Antibody variants against a bacterial phosphoesterase

The binder, an antibody Fv, covered a surface of a bacterial phosphoesterase made up of one face of a helix, neighbouring strands and the loops around them. Aromatic and aliphatic side chains lay there among lysines and acidic residues. All structures and effects on binding described here came from computer prediction, and none was measured in a laboratory.

Target sequence: MKILIIGDSHNNLSNLRHVMGFAKKNKAGAIIHTGDWGNFDNVKSVSDYGIPLYSCLGNADIDPNFKFEEFVKIEIDGVKIGIIHNIKKLKENREKFDIVFCGHTHKQNQEKNVINPGALENGINFAIYDTKTNQVEFMHE

Starting design: VH: QITLKESGPTLVKPTQTLTLTCTVSGFSLTSHGVNWIRQPPGKALEWLGVITGGNVLLYNAAFMSRLTITKDNSKNQVVLTMNNMDPVDTATYYCARAGDGGRPWLFDYWGQGTLVTVSS VL: DIQMTQSPSSLSASVGDRVTITCKASQDITKFLAWYQQKPGKAPKLLIYDASTRFTGVPDRFSGSGYGTDFTFTISSLQPEDIATYFCQQGFLMSWTFGQGTKLEIK

In silico complex, binder last:
């Protein structure tokens, strides 16, 4: 499965729509958003694309309609995935997970099994993760 | 003809592990997922978790520490394991097919259910 | 978790009556709502999904409407076989919850 990894969109719906168009065209099987949506209407807009969406709570997600968990655990194709906005707040051992997606710093980065896709706020920065190859591809435009 | 059937023990003692098997027919476990749902006597339905056709595992956070869902595509079986059973876990347990078109949240066809009683 | 509140909790009606059941979500769930029928001693059956779409084989007397937080389920002309408990279920994002149910009886 190919998974689109995004975060730190901070109410930039135009950039969100751009990457969702990419996800549809490339048949992504899921979207992971690492938090800091900034506006709950953006969550609704992304959800309408019909691709499964998994998200954690970011520090800018203050609207009461944001009911995301701070740390989200999912498993896709046997891959154990953690999702947390600020990696410094992770209370579990990261080695329990095959991969962890985070945000907060707005920097595209990989440190061992921790991946940050960068931010959508001021540019088109994201990652594609392929569960079959265990490869992360960083994308920017 | 889409069918799902739950099988396993009907009585478990407190602290024991429950294992239930959902056997499916009329669809492939690679095309559709299976949800587990329970209904305590006289109470609302509670969603427990899903394994999708795309092999996404998602658990209800309230049960996540005690649940494991696995599947075997070749046997048409989905297995629920629930640890540390308590009398409050007494319920009818259902498996249900996840809906079409990216709707894992939709329970379109249900098994008949199996009553599991947890008592000394 | 997103809480689903149904009204009424129980209701009695005559054959041929129009029956209306409401469901309110504790947050905006857009259209991600389903309605189920459960007869005594039986598994639930899906009737309506995406708030207003009838599932395959469901009679057209069953309908649903709504968007956001307020949803309505309607039986246009009640039949004797419609004695059941009806419940809504939200499927927004990652945690899916059910209403408490509405028990429908025939007078």
């Amino acid at each position: 499965m190919k998974i689109l990894i995004i975060g730190d969109s901070h109410n930039n719906l135009s950039n969100l729509r751009h990457v969702m168009g990419f996800a549809k065209k490339n048949k992504a099987g899921a979207i992971i958003h690492t938090g800091d949506w900034g506006n709950f209407d953006n969550v609704k807009s992304v959800s309408d694309y019909g691709i499964p969406l998994y998200s954690c709570l970011g520090n800018a997600d203050i609207d009461p309609n944001f009911k995301f968990e701070e740390f989200v655990k999912i498993e896709i194709d046997g891959v154990k995935i953690g999702i947390i906005h600020n990696i410094k707040k992770l209370k579990e051992n990261r080695e329990k997970f095959d991969i962890v997606f985070c945000g907060h710093t707005h920097k595209q980065n990989q440190e061992k099994n921790v991946i940050n896709p960068g931010a959508l706020e001021n540019g088109i920065n994201f990652a594609i993760y392929d569960t079959k190859t265990n490869q992360v591809e960083f994308m920017h435009e | 003809q889409i069918t799902l059937k739950e099988s396993g023990p009907t009585l478990v003692k407190p602290t024991q592990t429950l294992t239930l098997t959902c056997t499916v027919s009329g669809f492939s476990l690679t095309s559709h997922g299976v949800n587990w749902i329970r209904q305590p006597p006289g109470k609302a339905l509670e969603w427990l978790g899903v394994i999708t056709g795309g092999n996404v595992l998602l658990y209800n956070a309230a049960f996540m520490s005690r649940l494991t869902i696995t599947k075997d595509n070749s046997k048409n079986q989905v297995v629920l394991t629930m640890n540390n059973m308590d009398p409050v876990d007494t319920a009818t347990y259902y498996c249900a097919r996840a809906g079409d078109g990216g709707r894992p949240w939709l329970f379109d066809y249900w098994g008949q259910g199996t009553l599991v009683t947890v008592s000394s | 978790d997103i809480q689903m509140t149904q009204s009424p909790s129980s209701l009695s009606a005559s054959v041929g009556d129009r029956v209306t059941i409401t469901c309110k979500a504790s947050q905006d769930i857009t259209k991600f709502l389903a309605w189920y029928q459960q007869k005594p001693g039986k598994a639930p059956k899906l009737l309506i999904y995406d708030a207003s779409t009838r599932f395959t084989g469901v009679p057209d007397r069953f309908s649903g409407s709504g968007y956001g937080t307020d949803f309505t389920f309607t039986i246009s002309s009640l039949q004797p076989e419609d004695i059941a408990t009806y419940f809504c279920q939200q499927g927004f994002l990652m945690s899916w919850t059910f209403g408490q149910g509405t028990k429908l009886e025939i007078k």

Residues are numbered sequentially along each chain, without an antibody numbering scheme. Binder residues are marked VH or VL, and unmarked residues belong to the target. The starting design served as the first running best.

1. VH N55R and VL Q27D, made together, decreased predicted affinity. VH Asn55, in CDR-H2, had hydrogen-bonded to target Asp77, while VL Gln27, in CDR-L1, had bonded to the backbone of Asn65 and rested against Lys67. The variant could not be placed reliably on the target, so its contacts were unknown. Both new charges looked complementary to the nearby target residues, but that did not suffice, and neither change could be blamed separately.

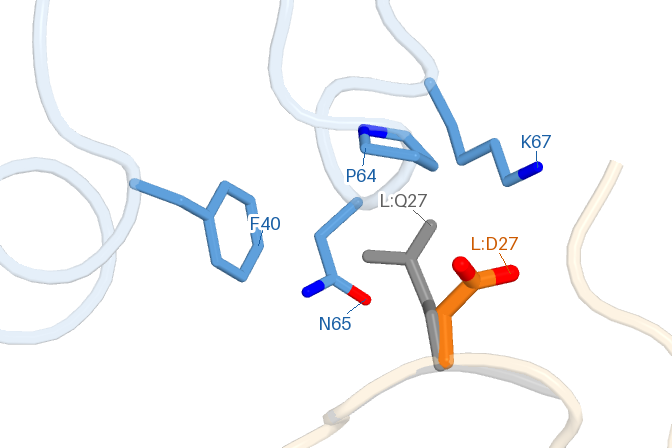
VL Q27D is shown near target Phe40, Pro64, Asn65 and Lys67, with the old side chain gray, the new one orange and the target residues blue. In every panel, a dashed line is a polar contact in that particular model; some don't hold up in repeat predictions, and the text doesn't count them.

2. VH L57A reduced predicted binding. This CDR-H2 leucine had paired its backbone with that of Glu75, on a target strand, and had also lain against that residue. No dependable complex emerged for the variant. Alanine can make the same backbone hydrogen bond, which suggested that the larger side chain contributed, perhaps by shielding the bond from water.

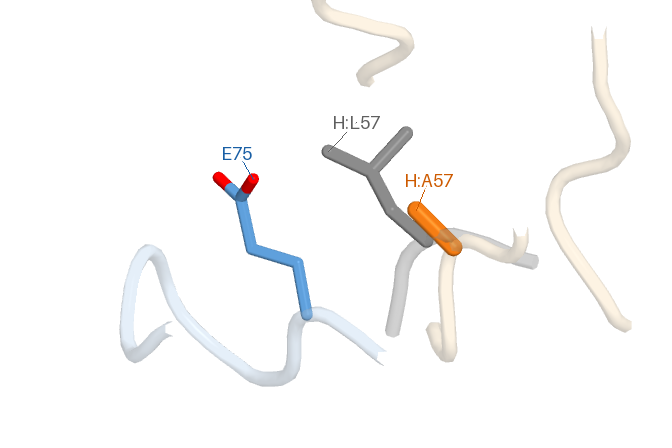
VH L57A is shown beside target Glu75.

3. The predicted effect of VL F92I was negative. In CDR-L3, VL Phe92 had met Phe40 on the target helix, whereas the isoleucine variant had no clear binding position. Both side chains are hydrophobic, so the reach or flat shape of the ring probably mattered. The starting design remained the running best.

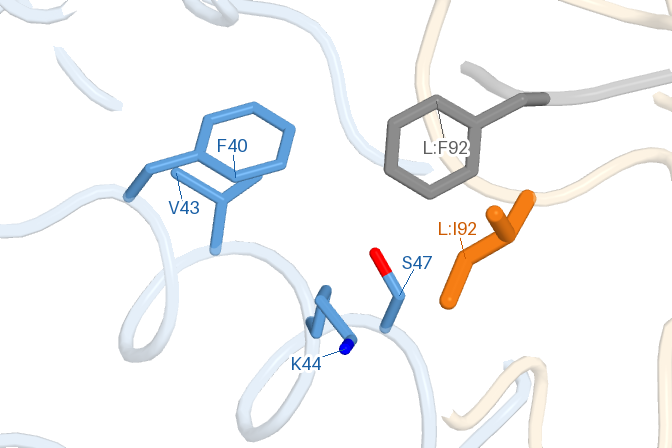
VL F92I is shown with target Phe40, Val43, Lys44 and Ser47.

4. VL T30I greatly increased predicted affinity. Threonine and isoleucine at this CDR-L1 position both leaned on Lys44, but replacing a hydroxyl with hydrocarbon may have better suited the long nonpolar stem of the lysine. The wider interface shifted too. VH Leu58 reached Ile74, and VL Asp28 traded its packing against Lys44 for contact with Phe40 and a backbone hydrogen bond to Asn65. VL Gln27 eased away from Asn65, as did VL Leu93 from Val43. This variant became the running best.

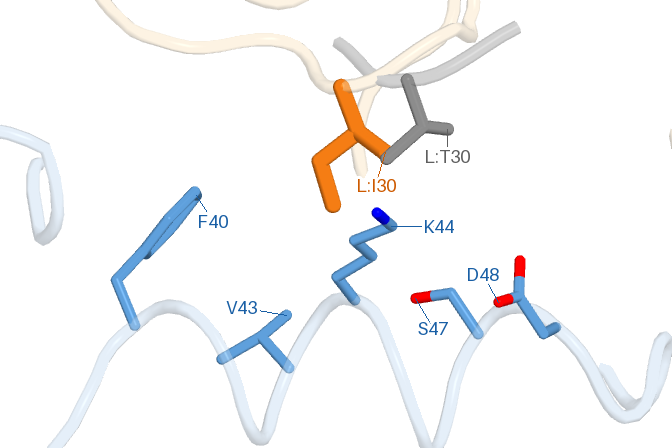
VL T30I is shown among target Phe40, Val43, Lys44, Ser47 and Asp48.

5. VL M94Q sharply reduced predicted binding. The CDR-L3 methionine had nestled against Tyr54 and Val72 on the target strands, and the glutamine variant gave no trustworthy arrangement. An amide is costly to bury unless it finds hydrogen-bond partners, and in this design it may have found none.

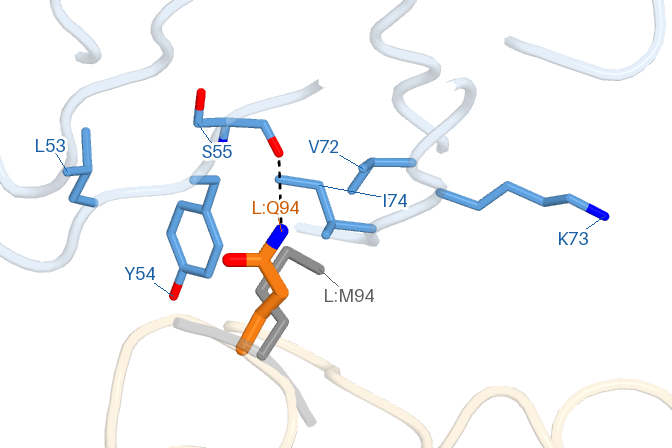
VL M94Q is shown with target strand residues including Tyr54, Ser55 and Val72.

6. VH N55G was expected to hurt binding greatly. The asparagine had held Asp77 through both backbone and side-chain hydrogen bonding, and with glycine the placement of the binder became uncertain. Glycine retains the backbone groups but lacks the side-chain amide and makes a loop more flexible, either of which could account for the loss.

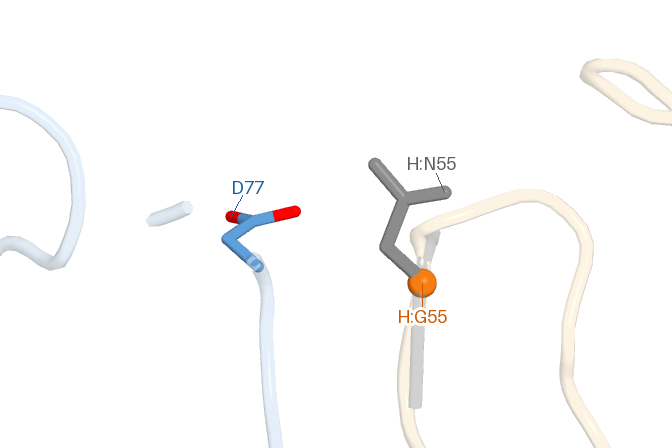
VH N55G is shown next to target Asp77.

7. With VH N55Q, predicted affinity decreased steeply. Glutamine offered the same amide that VH Asn55 had presented to Asp77, only a methylene farther out, yet no reliable complex resulted. Taken with the glycine variant, this suggested that the position depended on the particular length and geometry of asparagine.

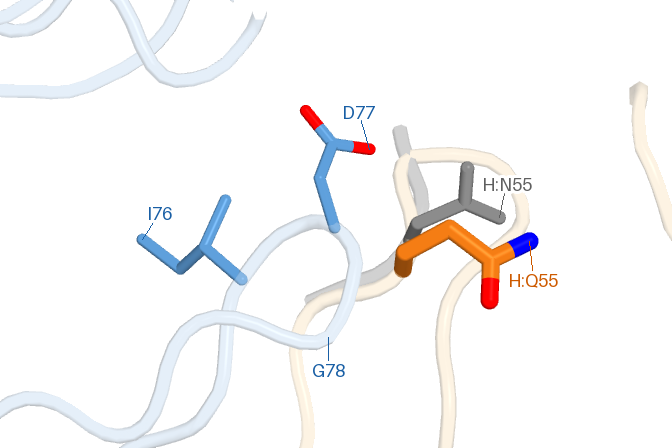
VH N55Q is shown with target Ile76, Asp77 and Gly78.

8. VH G54D had a strongly negative predicted effect. This CDR-H2 glycine had only grazed Met1, Ile76 and Asp77, and the contacts of the aspartate could not be established. A new carboxylate may have been repelled by Asp77, or the loop may have needed a backbone shape that glycine adopts most easily.

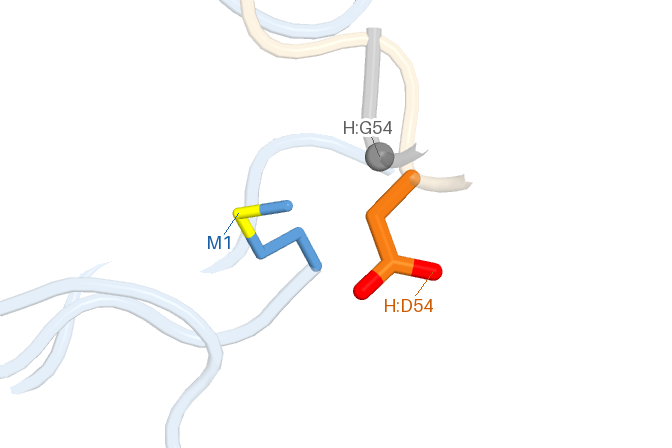
VH G54D is shown near target Met1.

9. Predicted binding was greatly reduced by VL D28T. In the running best, this CDR-L1 aspartate had touched Phe40 and bonded through its backbone to Asn65, and in the starting design it had formed a salt bridge with Lys44. The variant settled into no convincing position. Threonine removed a negative charge near that lysine and added a branch close to the backbone, and either might have disturbed the loop.

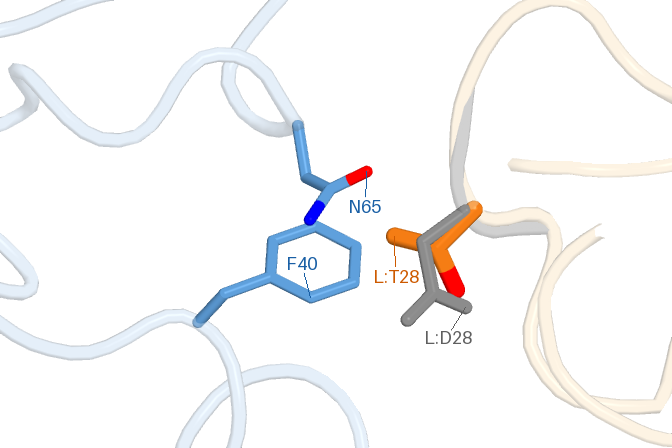
VL D28T is shown superimposed on the earlier design's pose, near target Phe40 and Asn65.

10. VH F107M improved predicted binding. Neither phenylalanine nor methionine at this CDR-H3 position made lasting contact with the target, so the contacts did not explain the result. An indirect effect on packing within the antibody was one possibility. The change was carried forward with VL T30I in the new running best.

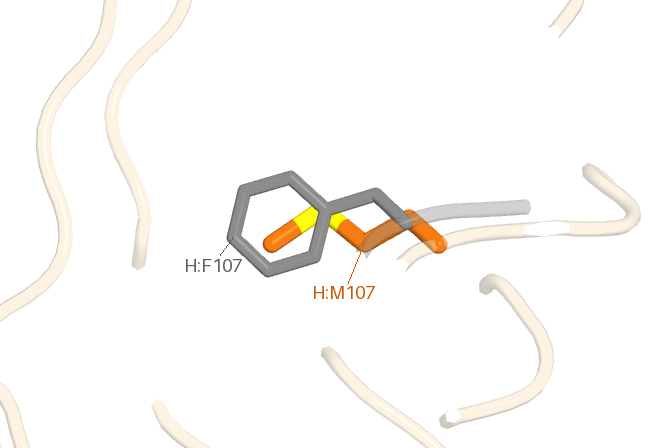
VH F107M is shown with no target residue close enough to be drawn.

11. The pair VH N55Y and VL Q27W was expected to hurt binding severely. The original amides had hydrogen-bonded to Asp77 and to the backbone of Asn65, respectively, and the variant yielded no credible binding mode. Bulky rings may have fitted poorly against these polar target loops. The result agreed with the other losses at VH Asn55, but left the separate effect of VL Q27W unknown.

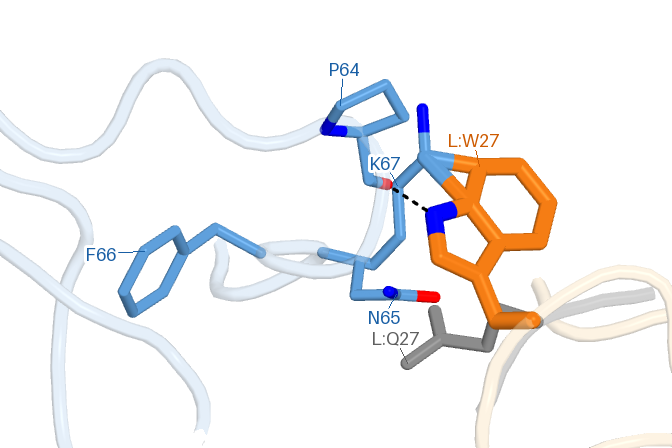
VL Q27W is shown beside target Pro64, Asn65, Phe66 and Lys67.

12. Combining VH G54L with VL I30V decreased predicted affinity. VH Leu54 now rested on Met1, which the glycine had only brushed, and VL Val30 kept the contact with Lys44. Nearby, however, VL Phe92 lost touch with Val43. The smaller valine may have filled the space beside the helix less well, or the leucine may have strained CDR-H2, and the trial could not distinguish these explanations.

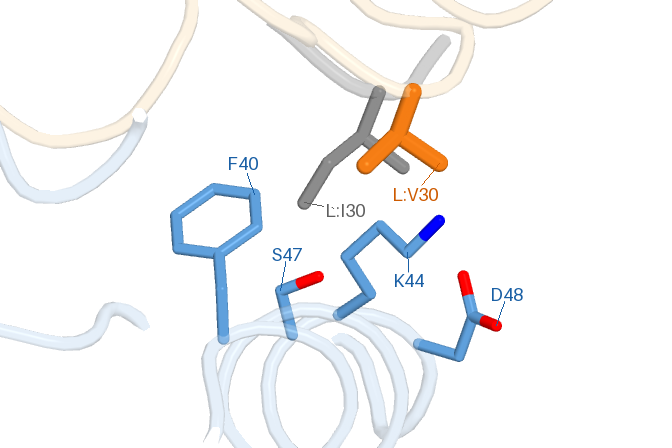
VL I30V is shown with target Phe40, Lys44, Ser47 and Asp48.

13. VL D28Q together with VL I30D had a large negative predicted effect. In the running best, VL Asp28 had contacted Phe40 and Asn65 and formed a salt bridge with Lys44, against which VL Ile30 also lay. The modelled complex was too uncertain to reveal new contacts. Moving the negative charge along CDR-L1 plausibly sacrificed both a well-placed salt bridge and a nonpolar contact, though their shares were unresolved.

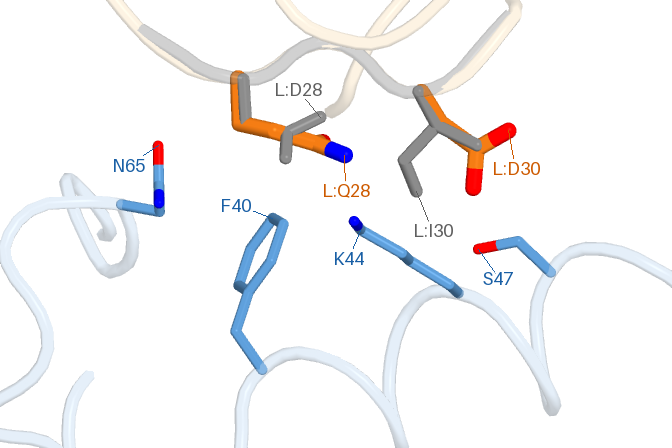
VL D28Q and VL I30D are shown superimposed on the earlier design's pose, with target Phe40, Lys44, Ser47 and Asn65.

14. VH G101N together with VL M94Q increased predicted affinity. In CDR-H3, VH Gly101 had skimmed Gly50 and Pro52, and the asparagine made no persistent target contact. VL Gln94 kept the packing against Tyr54 and Val72 while adding hydrogen bonds to Glu69 and the backbone of Ser55. VL Ile30 also gained contact with Phe40, and VL Leu93 with Ser55. The same glutamine had fared badly in trial 5, before VH F107M and VH G101N were present. The altered CDR-H3 may have helped its amide find partners, but neither change in this trial could be credited alone. Both were kept.

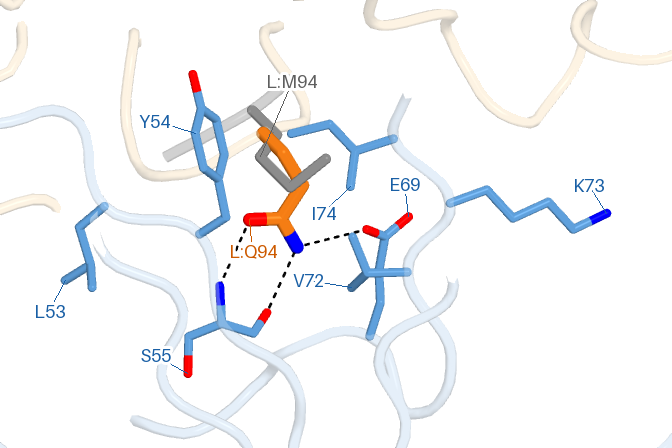
VL M94Q is shown with target residues including Tyr54, Ser55, Glu69 and Val72.

The best design overall came from trial 14 and carried VH G101N, VH F107M, VL T30I and VL M94Q. Its predicted binding was far better than that of the starting design, and its interface was modelled with confidence.

Final design: VH: QITLKESGPTLVKPTQTLTLTCTVSGFSLTSHGVNWIRQPPGKALEWLGVITGGNVLLYNAAFMSRLTITKDNSKNQVVLTMNNMDPVDTATYYCARAGDNGRPWLMDYWGQGTLVTVSS VL: DIQMTQSPSSLSASVGDRVTITCKASQDIIKFLAWYQQKPGKAPKLLIYDASTRFTGVPDRFSGSGYGTDFTFTISSLQPEDIATYFCQQGFLQSWTFGQGTKLEIK

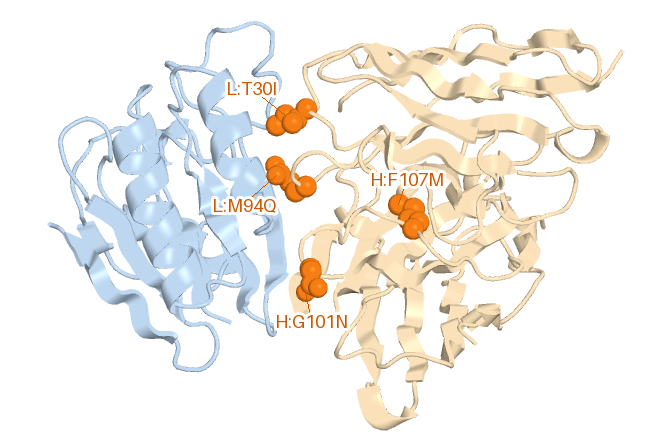
The whole final complex is shown with the target pale blue, the binder pale orange and the side chains that differ from the start as orange spheres.

Along the target strand and loop at Glu75 and Asp77, the predictions favored backbone pairing with CDR-H2, supported by VH Gly54, the short amide of VH Asn55 and the bulk of VH Leu57. At the helix bearing Phe40, Val43 and Lys44, they favored nonpolar VL Ile30, aromatic VL Phe92 and acidic VL Asp28. Nearby, VL Gln27 bonded to the backbone of a target loop and VL Leu93 covered Leu53 and Phe68, although neither was tested alone. Against Tyr54 and Val72, VL position 94 suited a long side chain, with glutamine favored only in the company of VH Asn101 and VH Met107. The changes to avoid, by these predictions, were replacing VH Asn55, putting an acid at VH position 54, trimming VH Leu57, and removing the ring of VL Phe92 or the charge of VL Asp28.